# Nanobody variants against S-adenosylmethionine tRNA ribosyltransferase

Target sequence: MTALEPTDAQLREALLAKARARRPGTTFCPSEVARDLAADWRPLMEPLREVARELARAGQLRVTQKGEVLDTEATWRGPIRLSLA

Starting nanobody (VHH): QLQLQESGPGLVKPSETLSLTCTVSGGSVSDGYSLWSWIRQPPGKGLEWIGHILSNIPFVYNPSLKNRVTISVDTSKNQFSLKLSSVTAADTAVYYCARVDLDDREIDSRGQGTLVTVSS

Folding the sequences together gives this model.
């Protein structure tokens, strides 16, 4: 483990904290969390998407695309939106 | 009213560790929706973000500093701290602690700042 890469636990808490801080009925994208955490944020995108999938499986986040809830077991292509489940 | 105050030595020798503590009053470091942040301003330069605490978890924001920075929180004292190891003259700056609102990403409270000089 290096100080240069956030752990899954850190990413999980960052996603949930953003979701809890959002006004009810609004969504955010993973890039908003990535940009909160690091100046060089693009490498965090795939880890954040995978952690979001895990949180959705656990019933803690809702993941949508163009207004439709995504299947947690499918391949997700393109931008996603997140909110509390 | 929320207040933040930096404390720590103002003079640090090269190769040693810079150590600062931010004491928070009128709010909680554990509020779950604030980025409790360390920021610095080197002489004649703009603000440089170092890292944050979010929900008691530290994050090092600036990749150029990652190997030298430790950020920690003491919830019982309502404080968070910065350690920057192996300092050089380039680390001379005014250091600020700040609260950043996670929703709009604005600095909504900041300490007065403390100058830390790295010098023999």
């Amino acid at each position: 483990m290096t100080a240069l890469e956030p752990t899954d636990a850190q990413l999980r808490e960052a996603l949930l904290a953003k979701a809890r801080a959002r006004r009810p009925g609004t969504t955010f994208c993973p890039s908003e969390v990535a940009r909160d955490l690091a100046a060089d944020w693009r490498p965090l995108m795939e880890p954040l998407r995978e952690v979001a999938r895990e949180l959705a499986r656990a019933g803690q986040l809702r993941v949508t695309q163009k207004g439709e809830v995504l299947d947690t077991e499918a391949t997700w292509r393109g931008p996603i939106r997140l909110s509390l489940a | 009213q929320l207040q933040l105050q930096e404390s720590g030595p103002g003079l640090v020798k090269p190769s040693e560790t810079l150590s600062l503590t931010c004491t928070v009053s009128g709010g909680s470091v554990s509020d779950g929706y604030s980025l409790w942040s360390w920021i610095r301003q080197p002489p004649g330069k703009g603000l440089e973000w170092i890292g944050h605490i979010l929900s008691n978890i530290p994050f090092v924001y600036n990749p150029s500093l990652k190997n030298r920075v430790t950020i920690s929180v003491d919830t019982s004292k309502n404080q968070f701290s910065l350690k920057l190891s192996s300092v050089t003259a380039a680390d001379t700056a005014v250091y600020y602690c700040a609260r950043v609102d996670l929703d709009d990403r604005e600095i909504d409270s900041r300490g007065q700042g403390t100058l830390v000089t790295v010098s023999s």

The target is S-adenosylmethionine tRNA ribosyltransferase from Pseudomonadota, possibly a single domain of it. The site is mostly helical. One stretch presents Q10, E13, A14, A17, K18, R20 and A21, and another presents E32, R35, D36 and L37. Loops contribute L4, P6, R22, A38 and A39. Numbering is sequential along each chain and follows no antibody scheme.

In the starting binder, CDR2 residues L54, S55, I57, P58 and F59 cover target Q10, E13, A14, A17 and L37, while binder Y61 lies along target D36 to A39. In CDR3, L102 meets target A17 and K18, D103 pairs with target R22, and R105 pairs with target D36. Framework residue K66 rests against target L4.

None of these binders has been made or assayed, and all structures and outcomes are computed. Each variant is built on and compared with the reference, meaning the best design up to that point.

## 1. Y61V

The Y61V substitution is predicted to reduce affinity for the target. In the reference, this CDR2 tyrosine lies against target D36, L37, A38 and A39, and its backbone hydrogen-bonds to that of A39. The valine variant has no reliably modelled pose. A short, beta-branched side chain probably cannot cover the surface that the ring spans. Y61 stays.

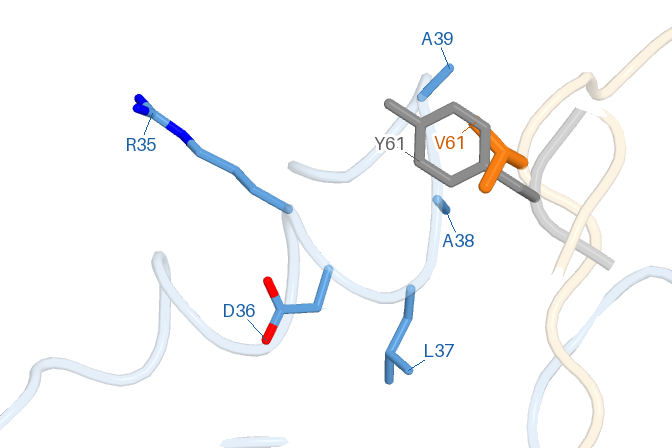
Y61V laid onto the earlier design's pose near target R35 to A39, with the old side chain gray, the new one orange and the target's residues blue. Dashes in these pictures mark polar contacts in a single prediction; only those that persist from model to model count as bonds in the text.

## 2. Y61I

Quick pass on Y61I: it seems to hurt predicted binding. The tyrosine's contacts along target D36 to A39 give way to a complex whose geometry is uncertain. Isoleucine is larger than valine and also falls short, which suggests that hydrophobic character alone does not replace a broad, flat ring here. The starting design remains the reference.

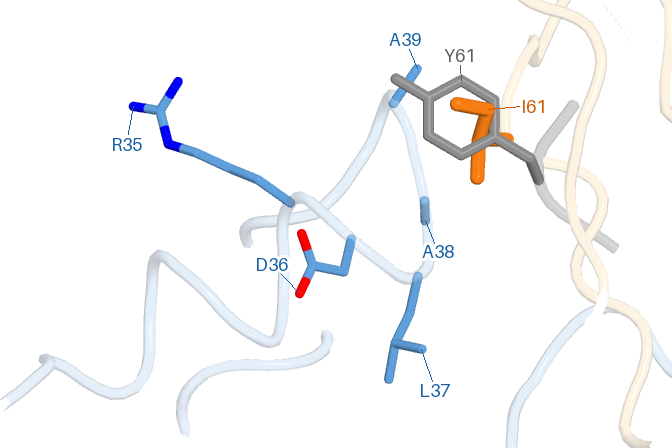
Y61I beside target R35, D36, L37, A38 and A39.

## 3. D103A

When introduced into this binder, D103A improves modelled binding to the target. The CDR3 aspartate forms a salt bridge with target R22. Alanine gives that up and sits against target A21, which neighboring binder L102 now reaches too.

An exposed salt bridge can be worth little, because both charges must shed some water to form it. A small nonpolar residue may instead let the loop settle closer to the helix. D103A is carried forward.

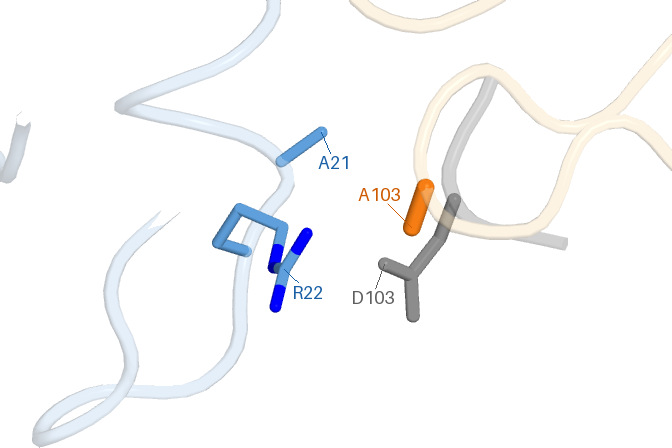
D103A with target A21 and R22.

## 4. S55L

Entry note: the S55L variant is expected to bind about as tightly as the reference. Serine in CDR2 touches target E13 and hydrogen-bonds to it. Leucine loses the bond but contacts both E13 and A14, and the binder changes its seating.

Binder I57 trades target E13 for L37, binder F59 gains target A38 and A39, and binder L54 leaves target A14 and A17. The gains and losses appear to cancel, and S55 is retained.

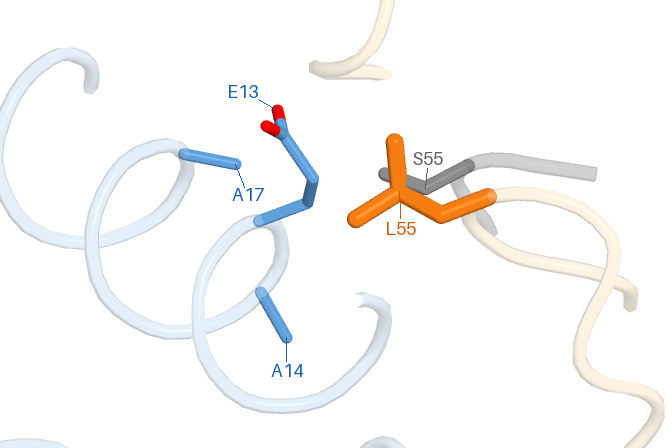
S55L near target E13, A14 and A17, with the old binder laid onto the new pose.

## 5. L102P

In terms of predicted binding, L102P is a large step backward from the reference. This CDR3 leucine nestles against target A17, K18 and A21, with a hydrogen bond from its backbone to K18. With proline, the binder cannot be placed with confidence. Proline offers less nonpolar reach and restricts the backbone, so it could disturb both the packing and the loop shape behind that bond. L102 stays.

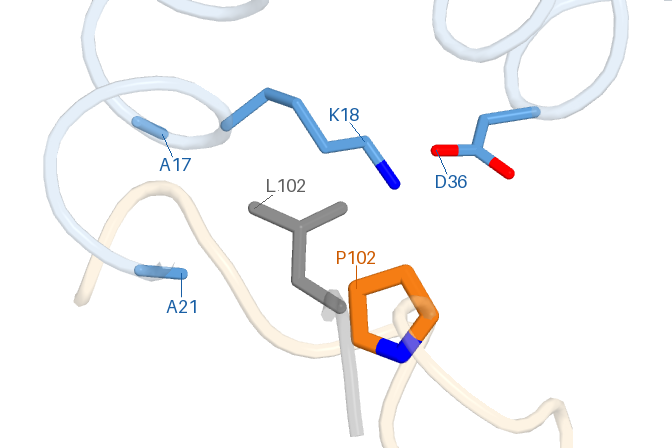
L102P among target A17, K18, A21 and D36.

## 6. D101S

The computed interaction made by the D101S variant loses strength against the reference. Binder D101, in CDR3, has no persistent contact with the target, and the serine variant yields no dependable pose. Contacts therefore do not explain the loss. The aspartate might help organize the loop that carries L102, but that is conjecture. D101 is kept.

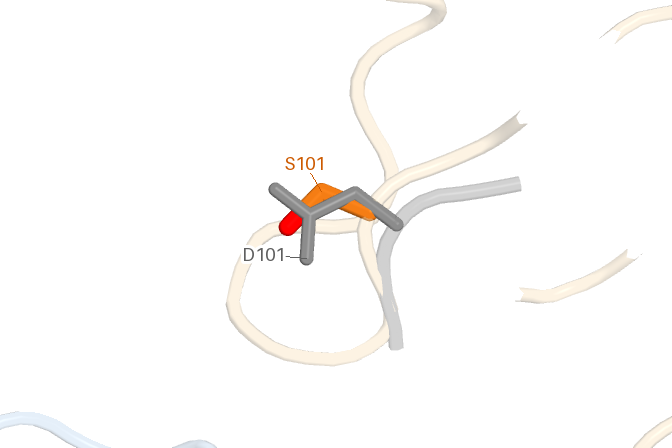
D101S, with no target residue close enough to be drawn.

## 7. S55Y

The S55Y substitution sharply reduces predicted affinity. The reference serine hydrogen-bonds to target E13, whereas the tyrosine variant has no well-defined placement. Leucine also removes that bond at little net cost, so its loss alone is an unlikely explanation. More plausibly, a shift of the binder can accommodate leucine but not a longer, rigid aromatic group. The reference is unchanged.

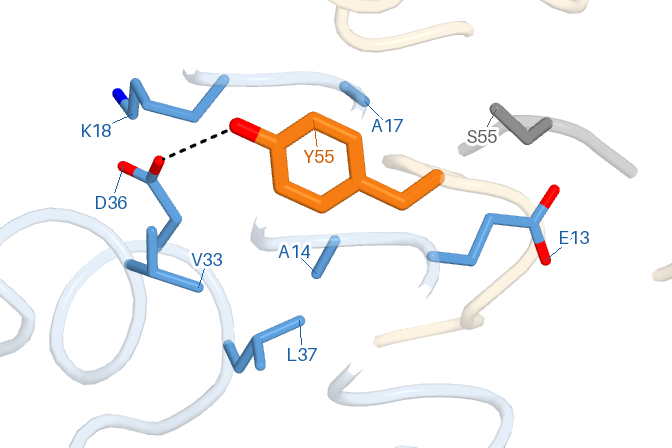
S55Y with target E13, A14, A17, K18, V33, D36 and L37.

## 8. L102H

Quick pass on L102H: it seems to hurt modelled binding badly. Leucine's fit against target A17, K18 and A21 is replaced by an unresolved binding arrangement. Alanine methyl groups and the hydrocarbon stem of a lysine make a nonpolar patch, which probably suits a polar imidazole poorly. Together with proline, this points to a need for leucine's aliphatic shape. L102 is retained.

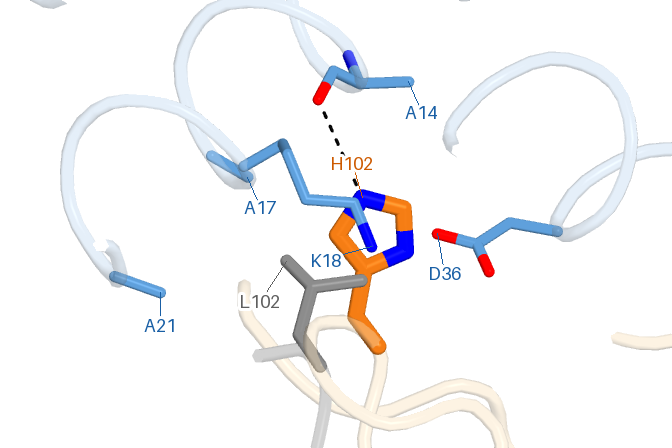
L102H near target A14, A17, K18, A21 and D36.

## 9. Y61H

When introduced into this binder, Y61H is predicted to impair binding. In the current reference, tyrosine covers target L37, A38 and A39 and keeps its backbone bond to A39. No trustworthy pose emerges for histidine. A flat ring is apparently not enough if it is smaller and more polar than tyrosine's. Y61 stays.

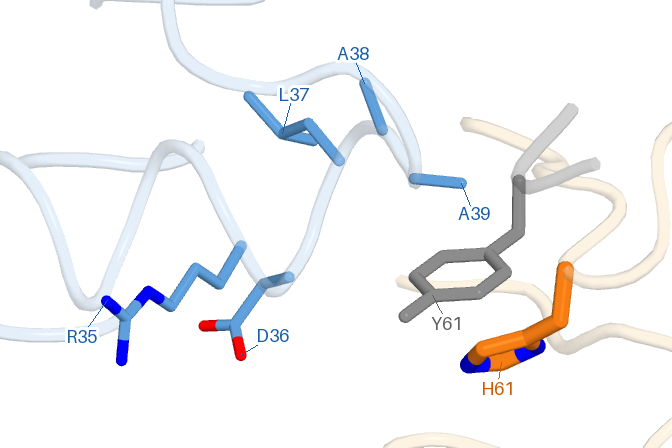
Y61H alongside target R35 to A39.

## 10. I107L

Entry note: the I107L variant is computed to bind the target much more tightly than the reference. Neither residue at this CDR3 position makes lasting contact with the target, so the contacts leave the gain unexplained.

Leucine has the same size as isoleucine but branches farther from the backbone. That might ease the loop into a shape suited to binding, although nothing here shows it directly. I107L joins D103A in the reference.

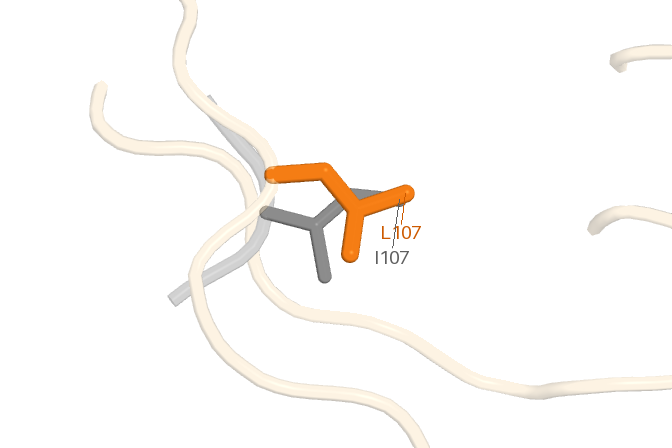
I107L, with no target residue near enough to appear.

## 11. R105K

In terms of expected binding, R105K is a major step backward. The CDR3 arginine forms a salt bridge with target D36, and lysine forms one as well, so the contacts do not account for the drop. Arginine's flat guanidinium can donate hydrogen bonds in geometries unavailable to lysine, which may matter here. Positive charge alone seems insufficient, and R105 is kept.

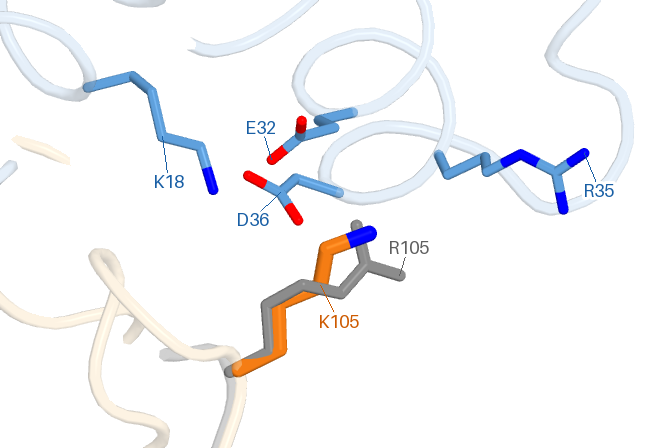
R105K with target K18, E32, R35 and D36.

## 12. A103M

The modelled interaction made by the A103M variant loses a great deal of strength against the reference. Alanine fits against target A21, while methionine leaves the binder's position in doubt. Since alanine outperforms both a charged aspartate and a nonpolar methionine, small size is the likeliest reason for its advantage. A103 stays.

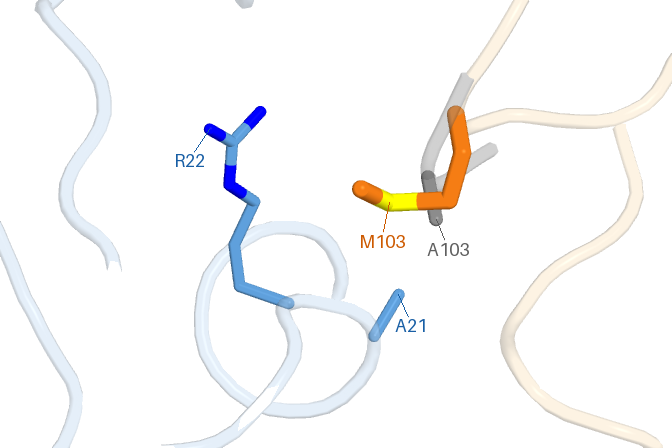
A103M beside target A21 and R22.

## 13. L54W

The L54W substitution is predicted to reduce affinity severely. This CDR2 leucine rests on target A14 and A17, and the tryptophan variant finds no convincing pose. Those alanines bring the contact close to the helix backbone, with no long side chains that could move aside. A bulky indole probably has too little room. The substitution is not carried forward.

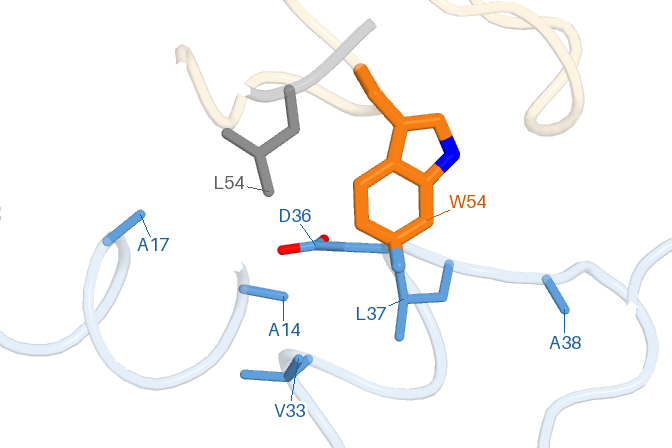
L54W among target A14, A17, V33, D36, L37 and A38.

## 14. F59M

Quick pass on F59M: it seems to weaken computed binding. Phenylalanine in CDR2 bridges target P6, Q10 and L37. Methionine keeps L37 and adds D36 but no longer reaches P6 or Q10. Elsewhere, binder L35 loses target D36, and binder L54 loses target A17.

The rigid ring appears to span the two helical stretches in a way that a flexible chain does not. F59 is retained.

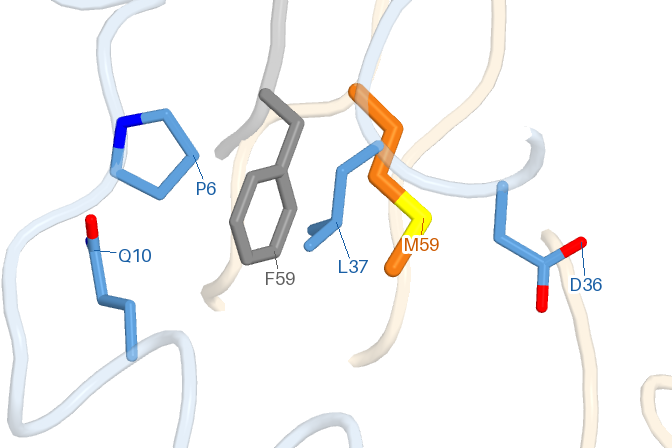
F59M with target P6, Q10, D36 and L37.

## 15. Y33A

When introduced into this binder, Y33A improves predicted binding. The CDR1 tyrosine only grazes target A21, and alanine makes no consistent contact. Binder A103, however, gains contact with target R22. Removing a large ring at the rim may give CDR3 room to approach the target, which would make the benefit indirect. The reference now carries Y33A+D103A+I107L.

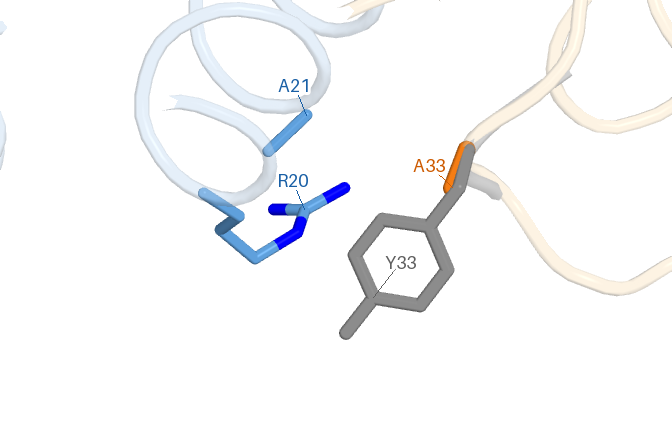
Y33A near target R20 and A21.

## 16. Y61W

Entry note: the Y61W variant is modelled to bind about as tightly as the reference. Tryptophan preserves tyrosine's packing against target L37, A38 and A39 and the backbone bond to A39. It adds a hydrogen bond to the backbone of target R35, with no clear net benefit.

Set beside valine, isoleucine and histidine, this suggests that a large aromatic face is what the position needs. Y61 remains in the reference.

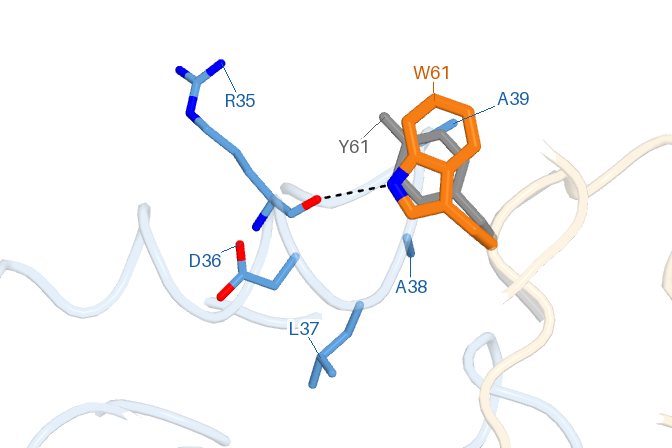
Y61W along target R35, D36, L37, A38 and A39.

## 17. L54I

In terms of predicted binding, L54I is an improvement over the reference. Here leucine contacts target A14, whereas isoleucine only brushes target A17 and L37. Over in CDR3, binder R105 gains a hydrogen bond to the backbone of target E32.

Local packing does not explain the gain. One reading, consistent with the tryptophan result, is that a compact side chain here lets the rest of the interface seat better. L54I is carried forward.

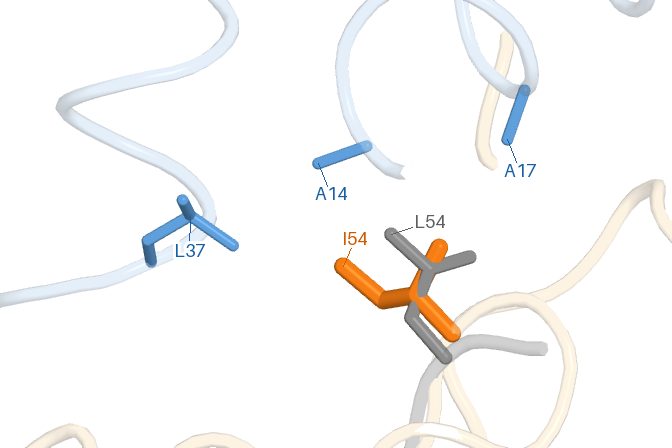
L54I with target A14, A17 and L37.

## The best design

The best design of the series carries Y33A+L54I+D103A+I107L. It is predicted to bind far better than the start, and its interface is modelled with confidence.

Final sequence: QLQLQESGPGLVKPSETLSLTCTVSGGSVSDGASLWSWIRQPPGKGLEWIGHIISNIPFVYNPSLKNRVTISVDTSKNQFSLKLSSVTAADTAVYYCARVDLADRELDSRGQGTLVTVSS

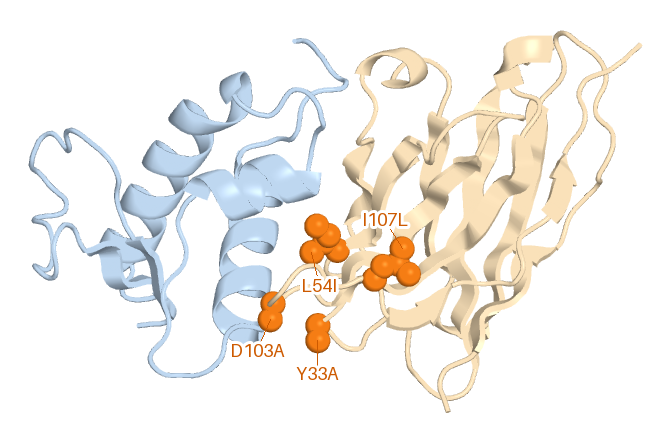
The whole final complex, with the target pale blue, the binder pale orange and the side chains that differ from the start as orange spheres.

## What this target wants from a binder

In CDR2, the predictions favor broad aromatic side chains at binder positions 59 and 61. Phenylalanine at 59 spans target P6, Q10 and L37. Tyrosine or tryptophan at 61 covers target L37 to A39 and pairs backbones with A39. Nearby, isoleucine is preferred at 54, and serine at 55 bonds to target E13, though leucine is tolerated. The final model also has binder L35 and H52 on target D36, I57 on target Q10 and E13, and K66 on target L4, but no variant tests these positions.

In CDR3, the predictions favor leucine at 102 for the nonpolar patch of target A17, K18 and A21, and a small alanine at 103 against target A21 and R22. Arginine at 105 engages target D36 and the backbone of E32. Away from direct contact, binder A33, D101 and L107 are each preferred to the alternative tried, possibly through their effects on how CDR3 sits.

The models disfavor large rings at binder positions 54 and 55, a long side chain at 103, and proline or histidine at 102. They also argue against smaller residues at 61, methionine at 59 and lysine at 105. Overall, predicted binding seems to depend more on fit than on any added polar bond, and even a swap between leucine and isoleucine can matter.